# Substitutions in a minibinder against a Clostridiaceae SprT-like domain-containing protein

The target was an SprT-like domain-containing protein from Clostridiaceae.

Target sequence: MGGSMHKIWNLNEVERVLTETGERAGLSTKGIPVSISDRMEKTMGSFVFKEKDGKVKAHEFRFSARLLSGEFDEEVVRNVIIHEYAHFYANVTTGRNNGHNAVFKNVCRSLGIPDDTLFTAPGTRVIRKKGYKLVCSTCGETVAVRRHRDAAVDIVKYKISGCCEAKIKAMMGYF

Starting minibinder sequence: VSFTFEGYTVEFDGDDVYLYDEDGNEYSVEPFRLLDAPSEYYLYRFKDDNDNLVAELEVEAETGEFELYLD

Here is the predicted structure of the unmutated complex.
Amino acid sequence: MGGSMHKIWNLNEVERVLTETGERAGLSTKGIPVSISDRMEKTMGSFVFKEKDGKVKAHEFRFSARLLSGEFDEEVVRNVIIHEYAHFYANVTTGRNNGHNAVFKNVCRSLGIPDDTLFTAPGTRVIRKKGYKLVCSTCGETVAVRRHRDAAVDIVKYKISGCCEAKIKAMMGYF
Amino acid sequence: VSFTFEGYTVEFDGDDVYLYDEDGNEYSVEPFRLLDAPSEYYLYRFKDDNDNLVAELEVEAETGEFELYLD
């Protein structure tokens, strides 16, 4: 019961991992904000930056409150934090966005973490998915439902409603 | 093209992104890049005239799918 819950992490502990990783890799994260977000349900961590004139300016590390809640074993949490550090290292040292390319993957390997999608959490069982209701601009009747942006855009651009022969608008939602 | 969500409209016009409300108030935008596993996003932070965050828009680079987070 109590023994099934893992470590609960606070901001200082997350920052300590970033600091220690920076010392190990030779690039400090000092001065880069770290935030914890309640809104990150499927994304556990992220690295935010700007890219300009062959330079990368690190802006922020973000981590989900869920990641830090005690749901995940300590090694999993540590690997997610170091994964975001690897993005920081790869992009700052090269002055360009590396995404998940070979430069990034080499950094992950040098830091001793997996170089693939780091983590698949058991999802929140969300039975409502993001989608687009295509509605008549005159009467509001739903004339189609699409799950992908491109499919919704095609309808908005090229179709009219059967009910009013009017333009179609896209309403994003979860359903 | 435009999408409406909870009283806000996000508009995509080429590389430009706009956010406005039901009253037509338009918010200033600051673009960023955002990486997470497994995806890359463009992040847009929208602010009012007092520099208060109103919303964040995350647009997946490969697909153009997006999430709008209201403050």

All structures and binding outcomes described here were computed, and none was measured.

## 1. F32L, R33S and F66M

In the binder's fourth strand, F32 lay against target V48, K50 and H59, while R33 paired its backbone with target F49 and formed a salt bridge with E51. Binder F66, in strand 7, contacted target Y132, R149 and M172. The design ranked far worse than the starting sequence, which remained the incumbent. No reliable complex emerged. Removing aromatic rings from separate patches may have cost too much buried surface.

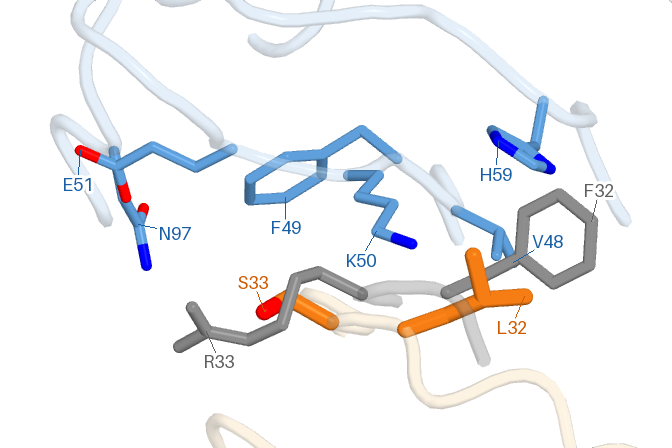
Binder F32L and R33S near target V48, F49, K50, E51 and H59, with old side chains gray, new ones orange and target residues blue. Throughout, dashed lines are the polar contacts of just the one model drawn; the text follows the consensus of the predictions, so the two can differ.

## 2. E56P and D71N

Binder E56, in strand 6, formed a salt bridge with target R62, and the terminal D71 only grazed target R39. These substitutions were predicted to impair binding severely and were discarded. The binder could not be placed with confidence. Proline lacks both the charge and the backbone NH of glutamate, so it may have disturbed the strand as well as the salt bridge.

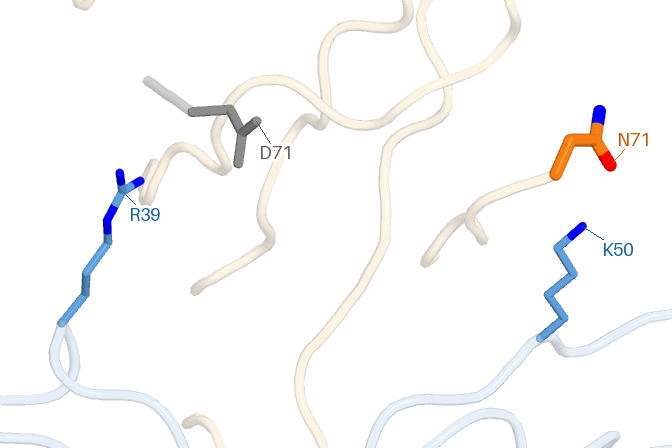
D71N, overlaid on the earlier design's pose, with target R39 and K50.

## 3. T4F and L35T

Binder T4, in strand 1, paired its backbone with target A170 and M172 and touched M171. L35, in strand 4, paired with target F47 and rested against F49, H87 and G99. The design ranked level with the incumbent, which was retained.

Both backbone pairings survived, and F4 reached target K169. T35 gave up F49 and G99 but hydrogen-bonded to target E84, while several nearby binder residues lost contacts. Gains and losses may have cancelled.

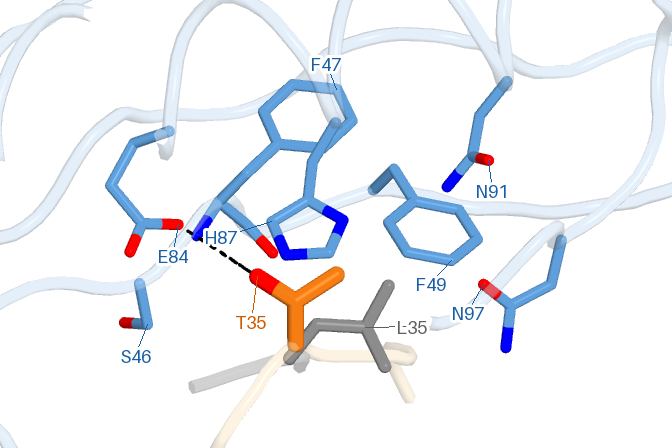
L35T among target F47, F49, E84 and H87.

## 4. F32G and E65D

Binder F32 covered target V48, K50 and H59. E65, in strand 7, formed a salt bridge with target K130 and hydrogen bonds with Y132 and the R149 backbone. This pair came out far behind in the prediction and was dropped. There was no dependable pose to inspect, but glycine removes the entire ring and favors strands poorly, making it the likelier cause.

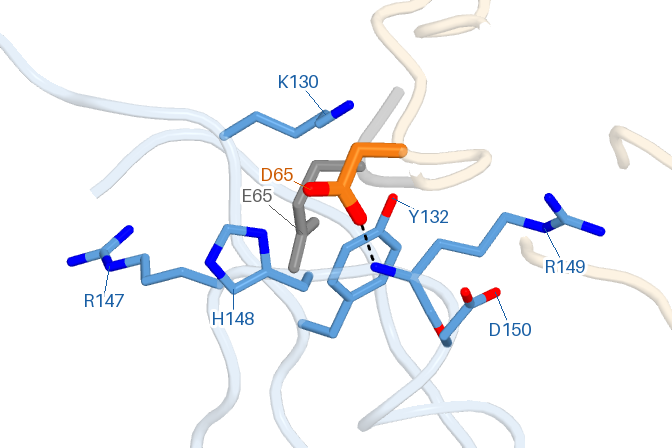
E65D beside target K130, Y132, H148 and R149.

## 5. S2D and F5R

In binder strand 1, S2 brushed target A170 and F5 lay on target M172 and Y174. The design ranked worse, leaving the incumbent in place. Its binding geometry was uncertain. A charged arginine plausibly suited the methionine and tyrosine surface less well than a ring, although the added charge at position 2 could also have contributed.

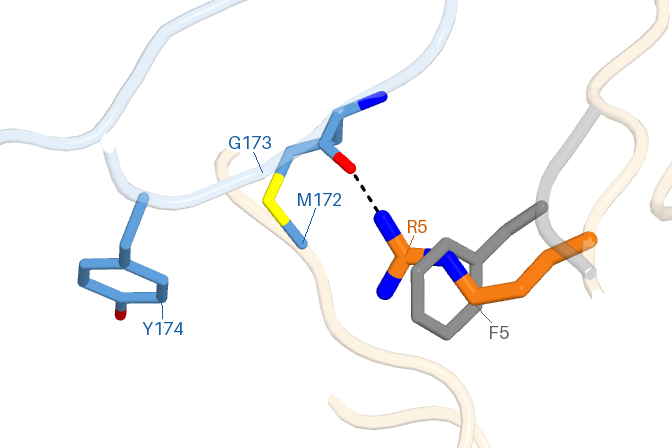
F5R next to target M172, G173 and Y174.

## 6. R33I and A37T

Binder R33 paired with and leaned on target F49, besides its salt bridge to E51. A37, in the following loop, touched target T117. The design came out ahead in the prediction and became the incumbent.

I33 kept the backbone pairing and the F49 contact, so the salt bridge appeared dispensable. T37 added a hydrogen bond to target H83 and contact with F119. Either these additions or isoleucine's hydrophobic, strand-favoring shape could explain the gain.

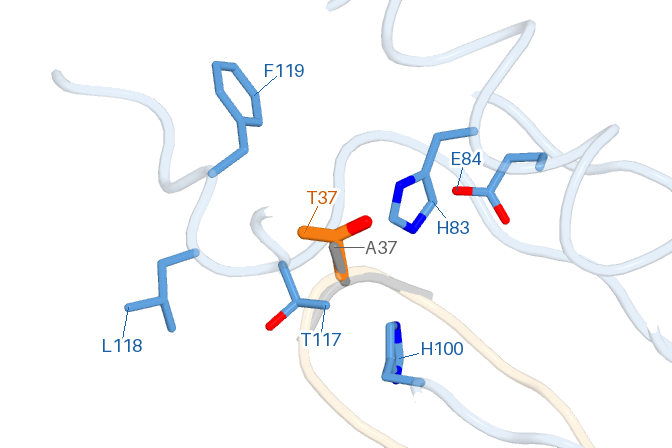
A37T with target H83, H100, T117 and F119.

## 7. P31I, E67F and L68F

Binder P31, in strand 4, barely reached target K50. In strand 7, E67 touched target K130 and hydrogen-bonded to Y174, and L68 had marginal contact with target M172. The triple substitution ranked far worse and was not kept. No credible complex was obtained. Phenylalanine could not replace the hydrogen bond of E67, and the added bulk may have crowded the strand.

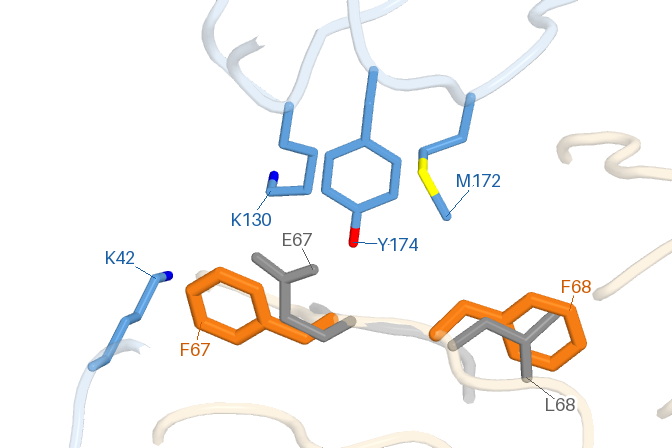
E67F and L68F, overlaid on the earlier design's pose, with target K42, K130, M172 and Y174.

## 8. I33E and F66W

Binder I33 sat against target F49, and F66 against target Y132, R149 and M172. Predicted binding was greatly impaired, so the incumbent stood. Without a trustworthy pose, the cause remained open: glutamate may have been repelled by target E51, or tryptophan may have been too large for its site.

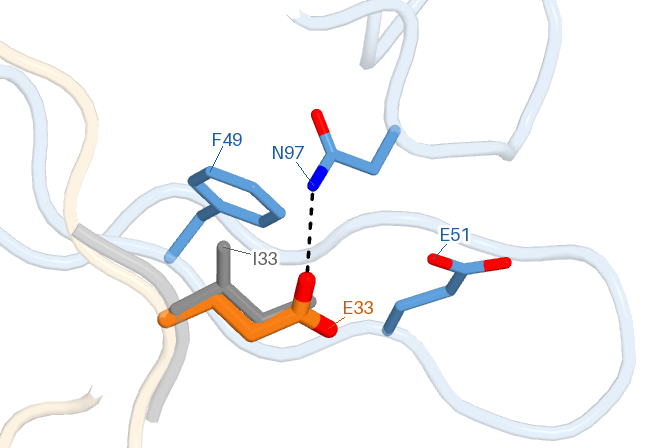
I33E near target F49, E51 and N97.

## 9. F5Y and P38D

Binder F5 spanned target M172, G173 and Y174, and the loop residue P38 touched target T117. The design ranked better, and both substitutions were carried forward.

Y5 preserved the ring's contacts, whereas D38 only skimmed target H100. The binder's loop backbone gained hydrogen bonds, from D36 to target H87 and from T37 to H83 and H100, although T37 lost its earlier side-chain bond to H83. Removing proline may have let the loop settle against these histidines.

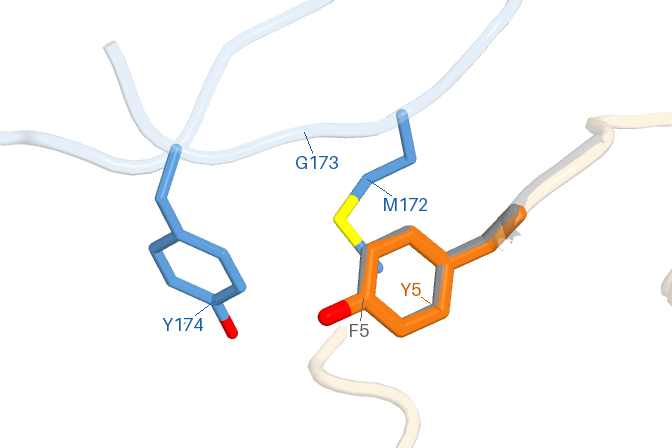
F5Y against target M172, G173 and Y174.

## 10. I33L and E40D

Binder I33 paired with and contacted target F49, while E40, in strand 5, hydrogen-bonded to target N97. The prediction was essentially unchanged, and neither substitution was adopted.

L33 reproduced the contacts of isoleucine. The shorter D40 lost the N97 bond, and binder T37 lost its backbone bond to target H83. Neither bond seemed essential in this setting.

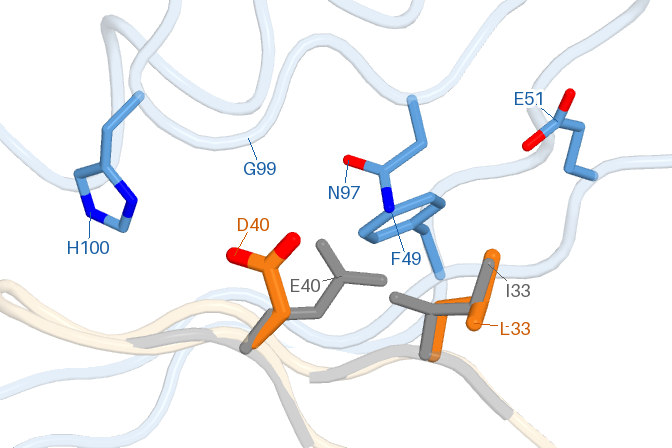
I33L and E40D with target F49, N97, G99 and H100.

## 11. T4D and L35Y

Binder T4 hydrogen-bonded to the backbone of target A170 and M172, and L35 nestled among target F49, H87 and G99. The design fell far behind the incumbent in the prediction and was rejected. The model found no convincing arrangement. Tyrosine may have overfilled the leucine site, and aspartate, a poor strand former, may have weakened the pairing at position 4.

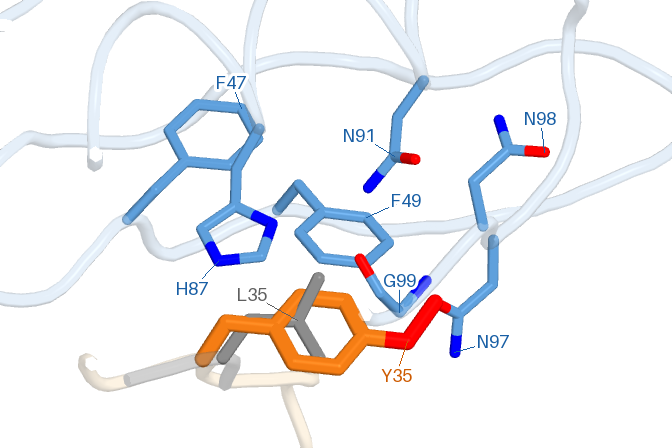
L35Y among target F49, H87, N91 and G99.

## 12. F12Y and I33V

Binder F12, in strand 2, rested on target R149, and I33 on target F49. These conservative substitutions ranked worse and were set aside.

V33 kept the same partners, but Y12 scarcely touched R149, and binder E65 lost its hold on target Y132 and R149. This suggested that the added hydroxyl unsettled the R149 patch, though a cost from the smaller valine could not be excluded.

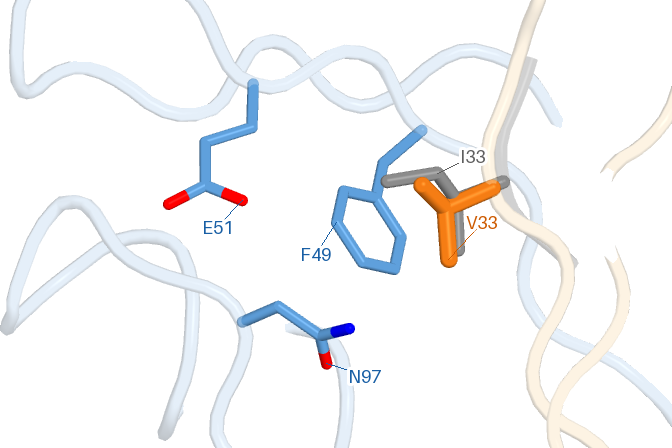
I33V beside target F49, E51 and N97.

## 13. F32Y and L35S

In strand 4, binder F32 contacted target V48, K50 and H59, and L35 contacted target F49, H87 and G99. The pair was predicted to impair binding, and the incumbent was kept.

Y32 retained its contacts and added a hydrogen bond to H59. S35 kept its backbone pairing but lost F49 and G99. Threonine had lost these too without penalty in design 3, but it had gained a bond to target E84, which serine did not. Uncompensated loss of packing was therefore a plausible cause.

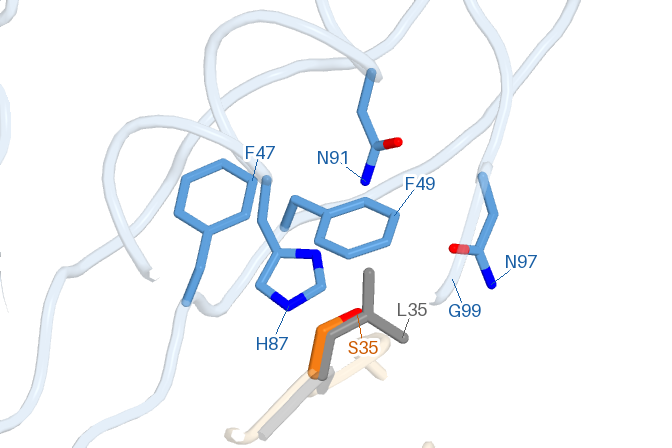
L35S with target F47, F49, H87 and G99.

## 14. D36S and E67D

The binder's loop residue D36 hydrogen-bonded to target T43 and, through its backbone, to H87 and H100. E67 hydrogen-bonded to target Y174. The prediction put this design ahead, making it the new incumbent.

S36 lost the hydrogen bond to T43 but kept those of the backbone. D67 held Y174 and added a salt bridge with target K42, so the shorter acid was the more evident, though unproven, source of the gain.

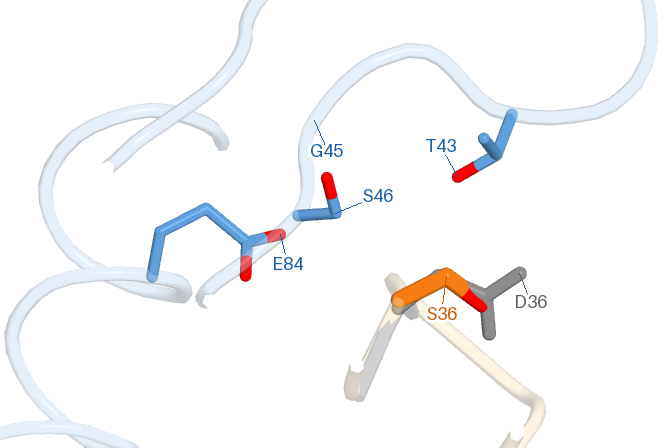
D36S near target T43, G45, S46 and E84.

## 15. G64N and E65D

In strand 7, the backbone of binder G64 hydrogen-bonded to target R149, while E65 linked target K130, Y132, H148 and R149. The design ranked about the same and was not carried forward.

N64 preserved the backbone bond. D65 still bonded to R149 but lost the K130 salt bridge and the Y132 hydrogen bond. Binder D67 took up a salt bridge with K130, and binder V1 and F3 gained contacts with target V156 and V153, respectively, which may have compensated.

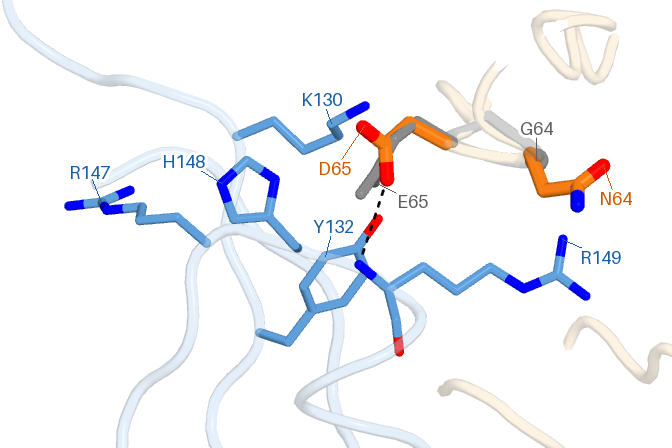
G64N and E65D with target K130, Y132, H148 and R149.

## 16. S36D, T37A and R45M

Binder S36 touched target T43, and the backbones of S36 and T37 bonded to target H83, H87 and H100. R45, in strand 5, lay close to the similarly charged target R62. The substitutions were predicted to improve binding, and all entered the incumbent.

D36 regained its hydrogen bond to T43 and took over the backbone bond to H83, while A37 kept the one to H100. M45 made only glancing contact with target H59, E60 and R62. Relief of charge repulsion probably helped, but could not be separated from the loop changes.

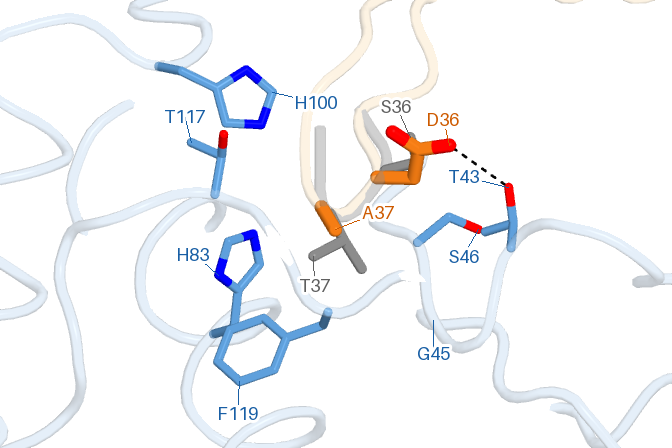
S36D and T37A with target T43, H83, H100 and T117.

## 17. V1Q and E30R

Binder V1, at the start of strand 1, contacted V153 on a target helix. E30, in strand 4, formed a salt bridge with target K50. The design ranked far worse and was abandoned. No binding mode was resolved with confidence. Arginine presumably turned attraction to K50 into repulsion, and polar glutamine may have matched V153 poorly.

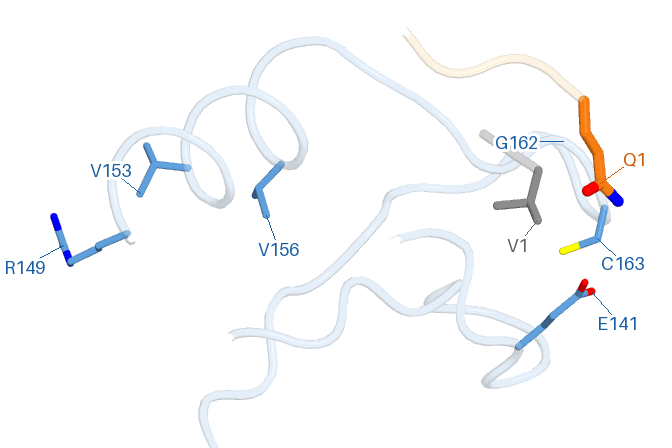
V1Q near target R149, V153 and V156.

## 18. L34M and E65D

Binder L34, in strand 4, lay against target S46 and V48, and E65 engaged target K130, Y132, H148 and R149. The design finished even with the incumbent in the prediction and did not replace it.

M34 kept the partners of leucine, whereas D65 retained only faint contacts, and binder I33 lost touch with target N97. Together with design 15, this suggested that the polar network of E65 was expendable and that F32G had driven the decline in design 4.

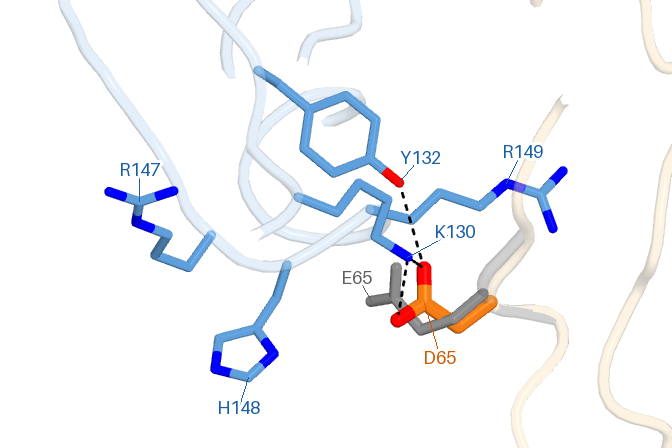
E65D with target K130, Y132, H148 and R149.

## The final design and the target's preferences

Design 16 was the best overall, ranking far better than the start and having a confidently predicted interface. It carried F5Y, R33I, P38D, R45M and E67D, with positions 36 and 37 back at their original residues.

Final sequence: VSFTYEGYTVEFDGDDVYLYDEDGNEYSVEPFILLDADSEYYLYMFKDDNDNLVAELEVEAETGEFDLYLD

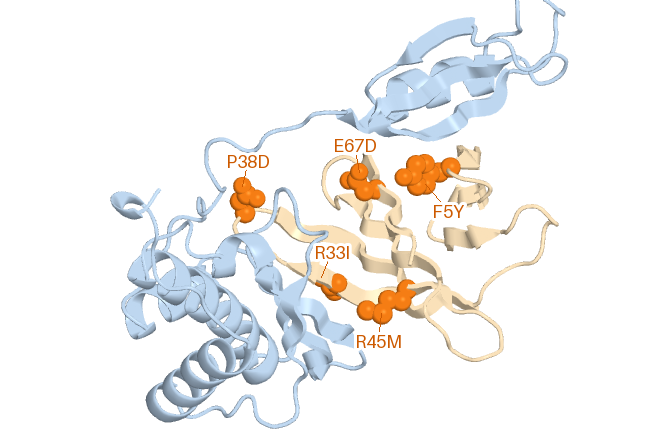
The final complex, with the target pale blue, the binder pale orange and side chains that differ from the start shown as orange spheres.

Because substitutions were always combined, preferences at single positions remained inferences. The predictions favored backbone pairing of binder positions 33 and 35 with target F49 and F47, and of position 4 with target A170 and M172. Along strand 4, they favored an acid at 30 facing target K50, phenylalanine at 32, isoleucine or leucine at 33, leucine or methionine at 34, and leucine at 35, where threonine was also tolerated. The following loop did best with aspartate at 36 and 38 and its backbone bonded to target H83, H87 and H100.

Around target Y132, R149, M172 and Y174, the favored binder residues were aromatic, with phenylalanine at 3, 12 and 66 and tyrosine at 5, flanked by valine at 1 and aspartate at 67. Near target R62, the best design had an acid at 56 and a neutral residue at 45. Positions 40 and 65 accepted a shorter acid.

The predictions disfavored designs that placed like charges together, removed or enlarged the ring at 66, stripped the ring from 32 or 5, put tyrosine or serine at 35, or introduced proline or glycine into a contacting strand.